User: The target is a bacterial phosphoglycolate phosphatase: MIKGIFWDNDGVLVDTEHLYFAASRHALNLVGIELSLAQFTHLTLDLGRSPLCLASEKGISEDALKTLRQHKNQRYAELLQKGVAIMDGAAETLATLHGKVTMAIVTSSRRDHFDLIHRNNGLLSFFDFILTREDYLHSKPNPEPYLKALKLSGLLAEECLVIEDTRRGLEAAHQAGLRCVVMPNRLTPDNTFEDAFGVICELQEITQLVLAENGSATTPLPIS
The starting design is a 63-residue minibinder: VTDEELVEVLFEAIRYEERQAGRPFSDEETAQILARMIPDFPGDQARRLARATMERLREHARQ

Modelled complex:
């Protein structure tokens, strides 16, 4: 029985990667690096590294790197303030599942950016708790973010489902002992997810997966 | 982030490129490189950053 769902944010609930790319490209231009979409995709979605690692490889000072990182983060915030699209089917799926399962967001985003992303979209009311980048030390594919979500939920690992869009996210969930459904990120079309619990094209399929597992079993009453 | 902090980033980036090339750049070369580094800034800020960075480089060269 699925009693909890842990949602990735970027590329699952909200469409933010092109804005993060634009902010990263803008910042790297300041140090003479032209960031291609292919480099961005490989570094961030495949490897889970900051695009600013390209600047770290130059001999600029740590103070300059800190300034560059702050500038990138400011630029990203400015882009987010102009509006962020909700992924197709996200609001409908969350509304259908709300009150039926425990739901949380587990995101790599900073809290300040996360707040801007969700400021006006009404999605946060569907969630029981949220973990942002500040809530853990080790990023995906390390299992820590999902282990922390599992602990906060009070659920068993087999009662939880993770929704992700990348191999890094899938690996984090699997290392945490959690089943993971992947909606593949369009920016990484060559990635495969044959080891995932499921691969979906539309978020509405999550509702069907939950109903299939929960509708085929008797729901036990809570005991003490 | 202030304009002054951005000028120091740009200054260090130009100094790095000069070291890789093994020579100092002319004012014209520096201006062309800076134009590629700051295309997405508002026009007045872009001009201020470029001017301040070139002044910072000239000051460094006199020391």
């Amino acid at each position: 029985m699925i009693k909890g769902i842990f949602w990735d944010n970027d590329g699952v609930l909200v469409d933010t990667e092109h804005l993060y790319f634009a902010a990263s490209r803008h910042a790297l231009n300041l140090v003479g690096i032209e960031l291609s979409l292919a480099q961005f995709t490989h570094l961030t979605l495949d490897l889970g590294r900051s695009p600013l690692c390209l600047a770290s490889e130059k001999g600029i000072s740590e103070d300059a790197l800190k300034t560059l990182r702050q500038h990138k983060n400011q630029r990203y915030a400015e882009l987010l303030q102009k509006g962020v699209a909700i992924m197709d089917g996200a609001a409908e799926t969350l509304a259908t599942l709300h009150g039926k399962v425990t739901m949380a967001i587990v995101t790599s985003s900073r809290r300040d950016h996360f707040d801007l992303i969700h400021r006006n979209n009404g999605l946060l009311s569907f969630f029981d708790f949220i973990l942002t980048r500040e809530d853990y030390l080790h990023s995906k594919p390390n299992p820590e973010p999902y282990l922390k979500a599992l602990k906060l939920s009070g659920l068993l690992a087999e009662e939880c489902l993770v929704i992700e869009d990348t191999r890094r996210g899938l690996e984090a969930a699997h290392q945490a002992g959690l089943r993971c459904v992947v909606m593949p990120n369009r920016l990484t079309p060559d990635n495969t997810f044959e080891d995932a619990f499921g691969v979906i094209c539309e978020l509405q399929e999550i509702t069907q997966l939950v109903l299939a597992e929960n509708g085929s079993a008797t729901t036990p009453l809570p005991i003490s | 982030v202030t304009d002054e902090e951005l000028v120091e980033v740009l200054f260090e980036a130009i100094r790095y490129e000069e070291r890789q090339a093994g020579r100092p750049f002319s004012d014209e070369e520096t201006a062309q490189i800076l134009a590629r580094m700051i295309p997405d800034f508002p026009g007045d800020q872009a001009r201020r950053l470029a001017r301040a960075t070139m002044e910072r480089l000239r000051e460094h060269a006199r020391q």
Where do they meet?

Reply: The site is mostly helical, spanning target His26 and Asn29 to Gly32, Lys58 to Ser61, and a helix face from Ala64 to Gln74. The binder covers it with its N-terminus, its first helix, Met37 in its second helix and Phe41 in a loop. All structures and binding outcomes here are computed predictions, not measurements.

User: Does E17D give stronger binding than the starting design?

Reply: No, predicted binding weakens sharply. Binder Glu17, in the first helix, forms a salt bridge with target Lys58, while the Asp mutant has no reliable placement. Asp keeps the charge but is one carbon shorter, so reach may be the problem.

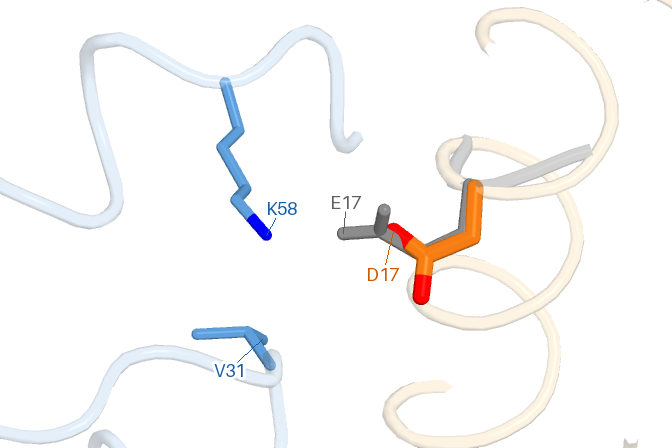
E17D overlaid on the earlier pose, with the old side chain gray, the new one orange, and target Val31 and Lys58 blue. Throughout, dashed lines are the polar contacts of just the one model drawn; the description keeps to bonds found in a majority of the models.

User: What happens when the binder carries E5S, L6A and R19M?

Reply: Predicted binding deteriorates greatly. In the first helix, binder Leu6 rests against target His71, while Glu5 and Arg19 only graze target Thr67 and Gly59. The mutant has no dependable pose. Losing the leucine's packing is a plausible cause, but no swap is isolated.

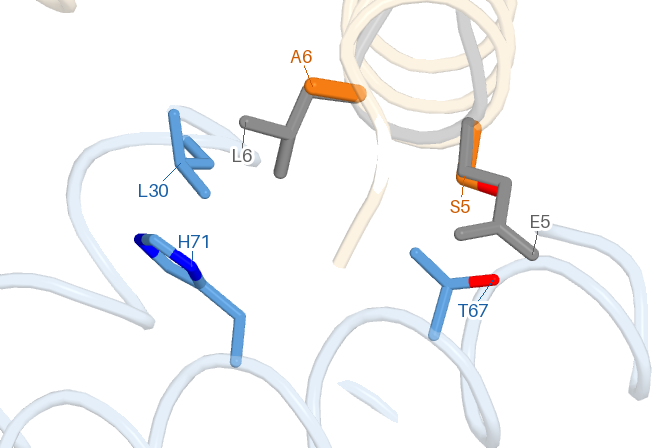
L6A and E5S overlaid on the earlier pose, near target Leu30, Thr67 and His71.

User: Compared with the parent sequence, does the A13G, R36E and M37R mutant bind better?

Reply: Yes, modelled binding improves, and this becomes the parent sequence. Binder Arg37 keeps methionine's packing against target Leu30 and Gly32 and adds a backbone hydrogen bond to target Asn29, which Glu36, like Arg36, only brushes. Binder Gly13 gives up alanine's packing on target Val31, and Val1 loses its backbone hydrogen bond to target Gln74. The new bond may help, but the three swaps share the credit.

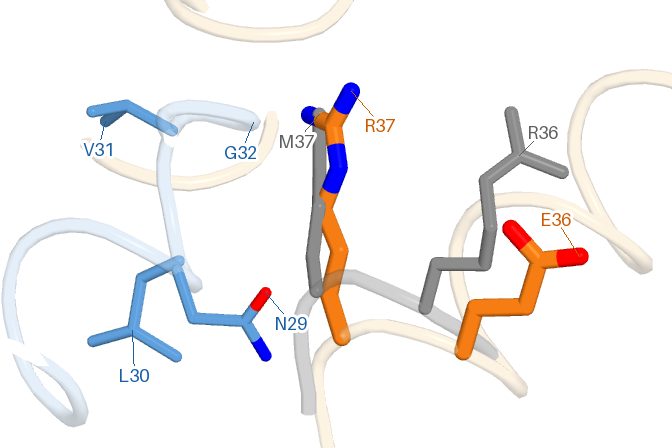
M37R and R36E beside target Asn29, Leu30, Val31 and Gly32.

User: Are L10F, G13L and I38R likely to make the binder stickier?

Reply: No, it is predicted to be far less sticky. In the parent sequence, first-helix Leu10 lies against target Leu30, loop residue Ile38 skims that same leucine, and Gly13 skims target Val31 and Ile60. The mutant cannot be placed confidently. All three swaps add bulk, so they may crowd this hydrophobic patch.

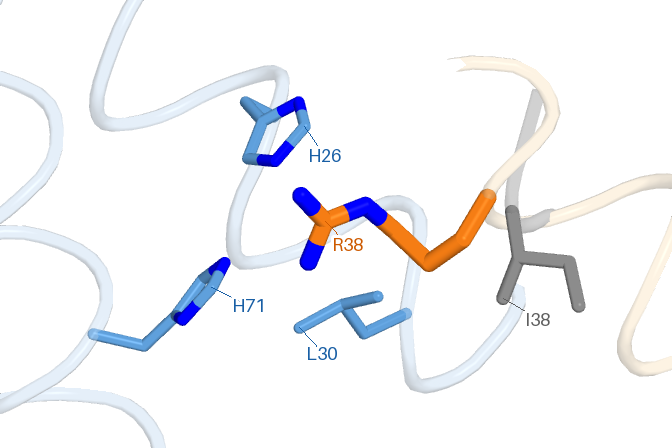
I38R with target His26, Leu30 and His71.

User: Quick check on V9L: gain, loss, or wash?

Reply: A predicted loss. Binder Val9, in the first helix, sits against target Ala64 and Thr67. Leucine also reaches target Val31 and Leu68, and binder Val1 regains its bond to target Gln74. These added contacts don't explain the decline.

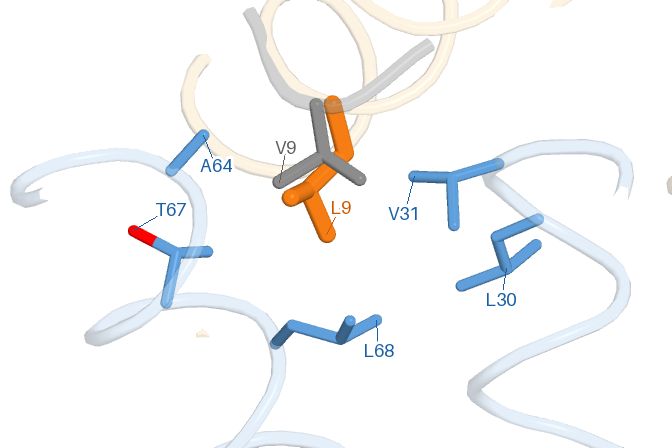
V9L among target Leu30, Val31, Ala64, Thr67 and Leu68.

User: Is E12D likely to harm binding?

Reply: Yes, it is expected to. Binder Glu12, in the first helix, packs against target Ser61 and hydrogen bonds to both its backbone and side chain. Asp12 loses the backbone bond and packs against target Ala64 instead. The longer glutamate probably makes the double bond pattern possible.

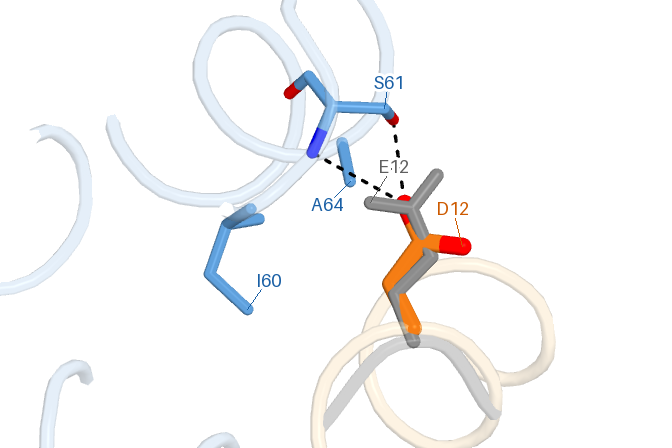
E12D beside target Ile60, Ser61 and Ala64.

User: Does V9A bring stronger binding than the parent sequence?

Reply: No, computed binding weakens. Valine's packing against target Ala64 and Thr67 gives way to glancing contacts with target Leu30, Val31, Ala64 and Leu68. Since leucine also fares worse, this position seems to suit valine's intermediate size or branched shape.

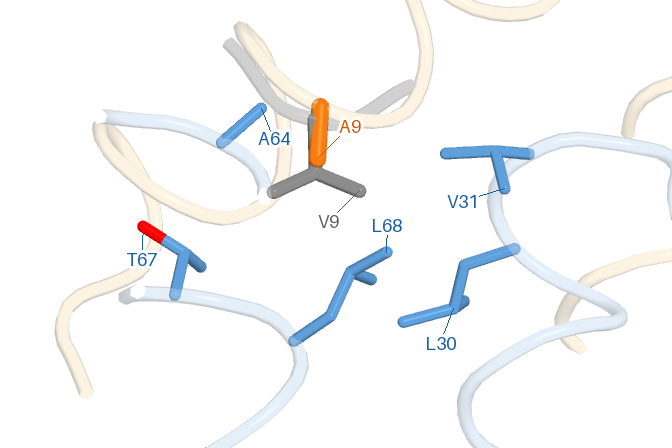
V9A among target Leu30, Val31, Ala64, Thr67 and Leu68.

User: What happens to binding with V1I?

Reply: It deteriorates in the predictions. At the binder's N-terminus, isoleucine meets target Gln70 and His71 just as valine does, but binder Leu6 loses its packing against that histidine. The extra carbon may disturb the neighbouring fit.

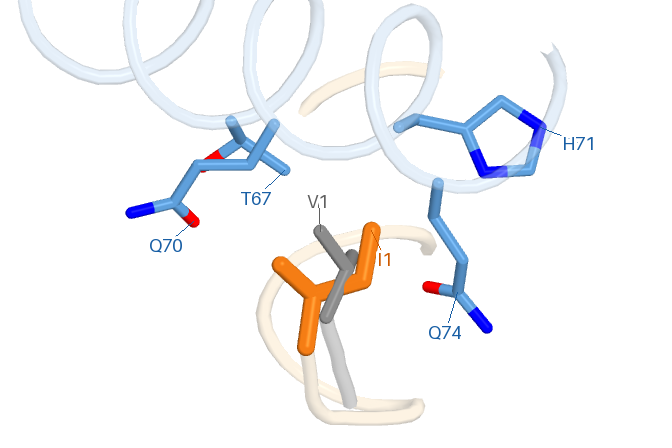
V1I with target Thr67, Gln70, His71 and Gln74.

User: Against the parent sequence, does the Y16L version show improved binding?

Reply: Yes, predicted binding improves, and Y16L joins the parent sequence. Binder Tyr16, in the first helix, leans on target Lys58. Leucine keeps that contact and adds target Ile60, while binder Val1 recovers its backbone bond to target Gln74. A compact aliphatic group may fit better between the isoleucine and the lysine's hydrocarbon stem.

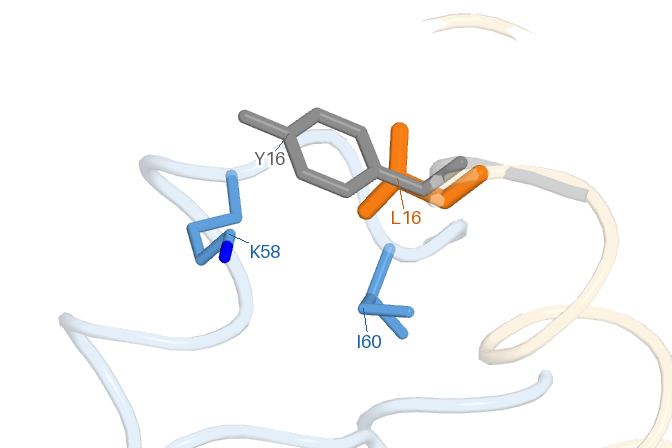
Y16L beside target Lys58 and Ile60.

User: Is F41M likely to make the binder stickier?

Reply: No, it is modelled as less sticky. Binder Phe41 nestles against target His26, Leu30 and His71, and methionine misses His71. Two hydrogen bonds present in the parent sequence also vanish: a backbone bond from binder Glu36 to target Asn29, and one from binder Asp40 to target His26. The ring may help hold this stretch in place.

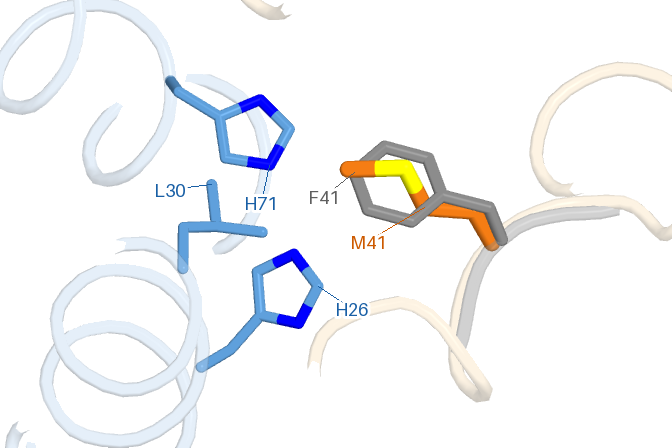
F41M with target His26, Leu30 and His71.

User: E5H, G13V and F41L together: gain, loss, or wash?

Reply: A computed loss. Binder His5, like Glu5, hardly meets target Thr67. Binder Val13 packs against target Val31 and Ile60, but Leu16 loses that isoleucine, and Leu41 retains only target His26. The binder's Glu36 and Asp40 hydrogen bonds disappear. Its Glu17 and Arg37 gain packing on target Lys58 and Gly32 respectively, though Arg37 also nears the lysine's like charge. The damage around binder position 41 resembles F41M, but the causes cannot be separated.

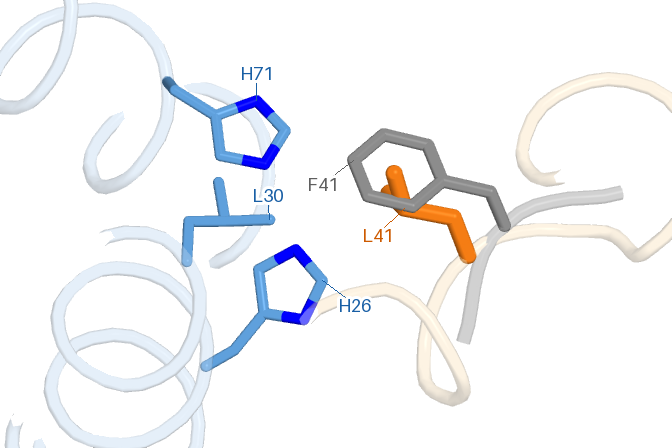
F41L with target His26, Leu30 and His71.

User: Are G13Y, R37L and F41Y likely to be harmful?

Reply: Yes, they are predicted to weaken binding. Binder Tyr13 gains packing against target Val31, Gly32 and Lys58. Binder Tyr41 keeps the ring's contacts and adds hydrogen bonds to target His26 and His71. However, binder Leu37 only grazes target Asn29 and Leu30, where arginine packs, Leu16 loses target Ile60, and Glu36 loses its backbone bond. As with Val13, bulk at binder position 13 may compete with Leu16.

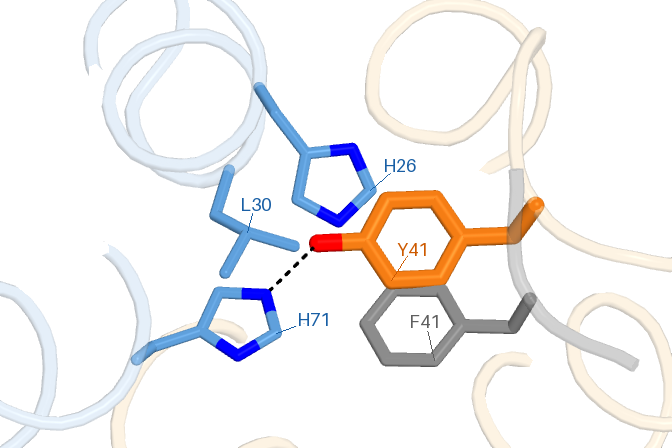
F41Y with target His26, Leu30 and His71.

User: Do L10Q, E12A and L16F bring stronger binding?

Reply: No, predicted binding falls steeply. The swaps alter binder Leu10 on target Leu30, Glu12 on target Ser61, and Leu16 on target Lys58 and Ile60, and no trustworthy pose emerges. Glutamine is polar, alanine's side chain cannot hydrogen bond, and phenylalanine restores a bulky ring, so any could contribute.

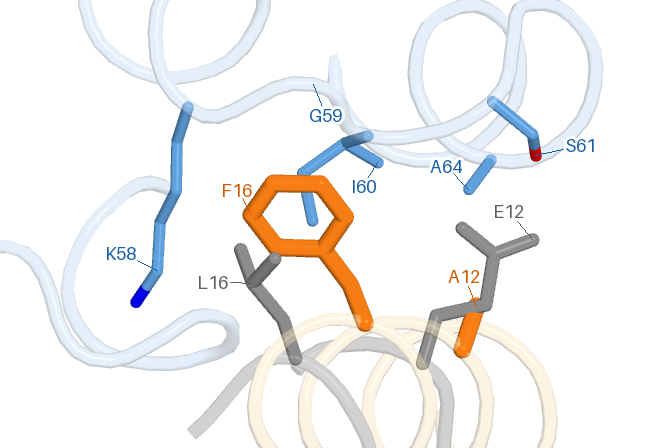
L16F and E12A near target Lys58, Gly59, Ile60, Ser61 and Ala64.

User: What happens when the binder carries F41P?

Reply: Binding is expected to deteriorate. Phenylalanine bridges target His26, Leu30 and His71, whereas proline makes no lasting contact, and the binder's Glu36 and Asp40 hydrogen bonds go again. Proline probably lacks the reach and may also reshape the loop.

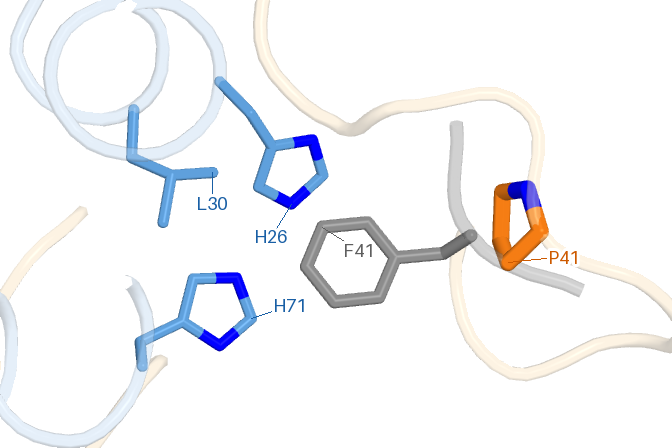
F41P with target His26, Leu30 and His71.

User: Does the L10M, L16Q and R37W mutant improve on the parent sequence?

Reply: No, modelled binding declines greatly. Binder Leu10 and Arg37 normally flank target Leu30, and Leu16 covers target Lys58 and Ile60. The mutant's placement is too uncertain to assign contacts. A polar glutamine or bulky tryptophan may suit these surfaces poorly, but methionine could also be responsible.

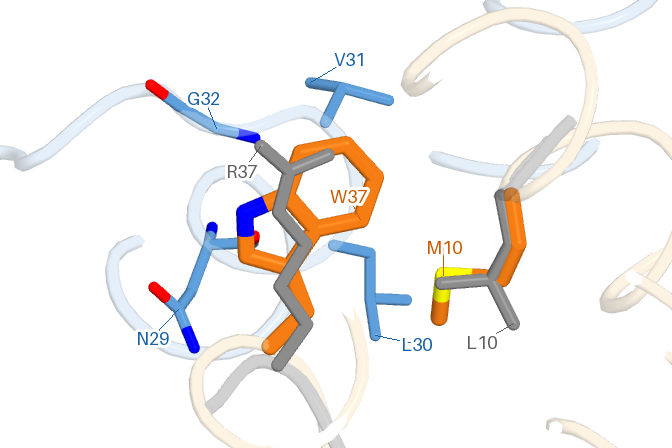
R37W and L10M overlaid on the earlier pose, near target Asn29, Leu30, Val31 and Gly32.

User: Which design comes out best overall?

Reply: The one carrying A13G, Y16L, R36E and M37R. It is predicted to bind far better than the start, with a confidently modelled interface.
Its sequence is: VTDEELVEVLFEGIRLEERQAGRPFSDEETAQILAERIPDFPGDQARRLARATMERLREHARQ

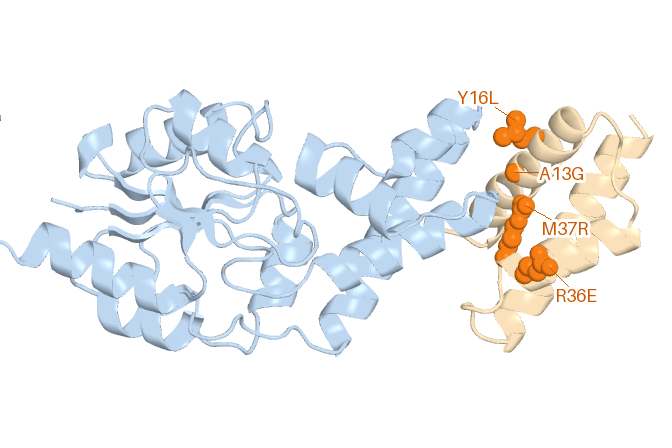
The whole final complex, with the target pale blue, the binder pale orange and side chains that differ from the start as orange spheres.

User: What does this target want from a binder?

Reply: The predictions favor closely fitted aliphatic side chains at the binder's N-terminus and along its first helix: Val1 and Leu6 at target His71, Val9 at target Ala64, Thr67 and Leu68, Leu10 at target Leu30, and Leu16 at target Lys58 and Ile60. In the binder's loop, they favor the Phe41 ring spanning target His26, Leu30 and His71.

Among polar residues, they favor glutamate over aspartate at binder position 12, for target Ser61, and at position 17, although Glu17 is not among the final design's main contacts. Binder Glu36 and Arg37 at target Asn29, and Asp40 at target His26, complete the interface. Gly13, Glu36 and Arg37 are supported only as a group, and the evidence for Leu6 and Leu10 also comes from combined swaps.

In the binder, the predictions argue against shortening Glu12 or Glu17, enlarging Val1, resizing Val9, removing the Phe41 ring and, less certainly, adding bulk at position 13. Extra contacts alone do not ensure better predicted binding.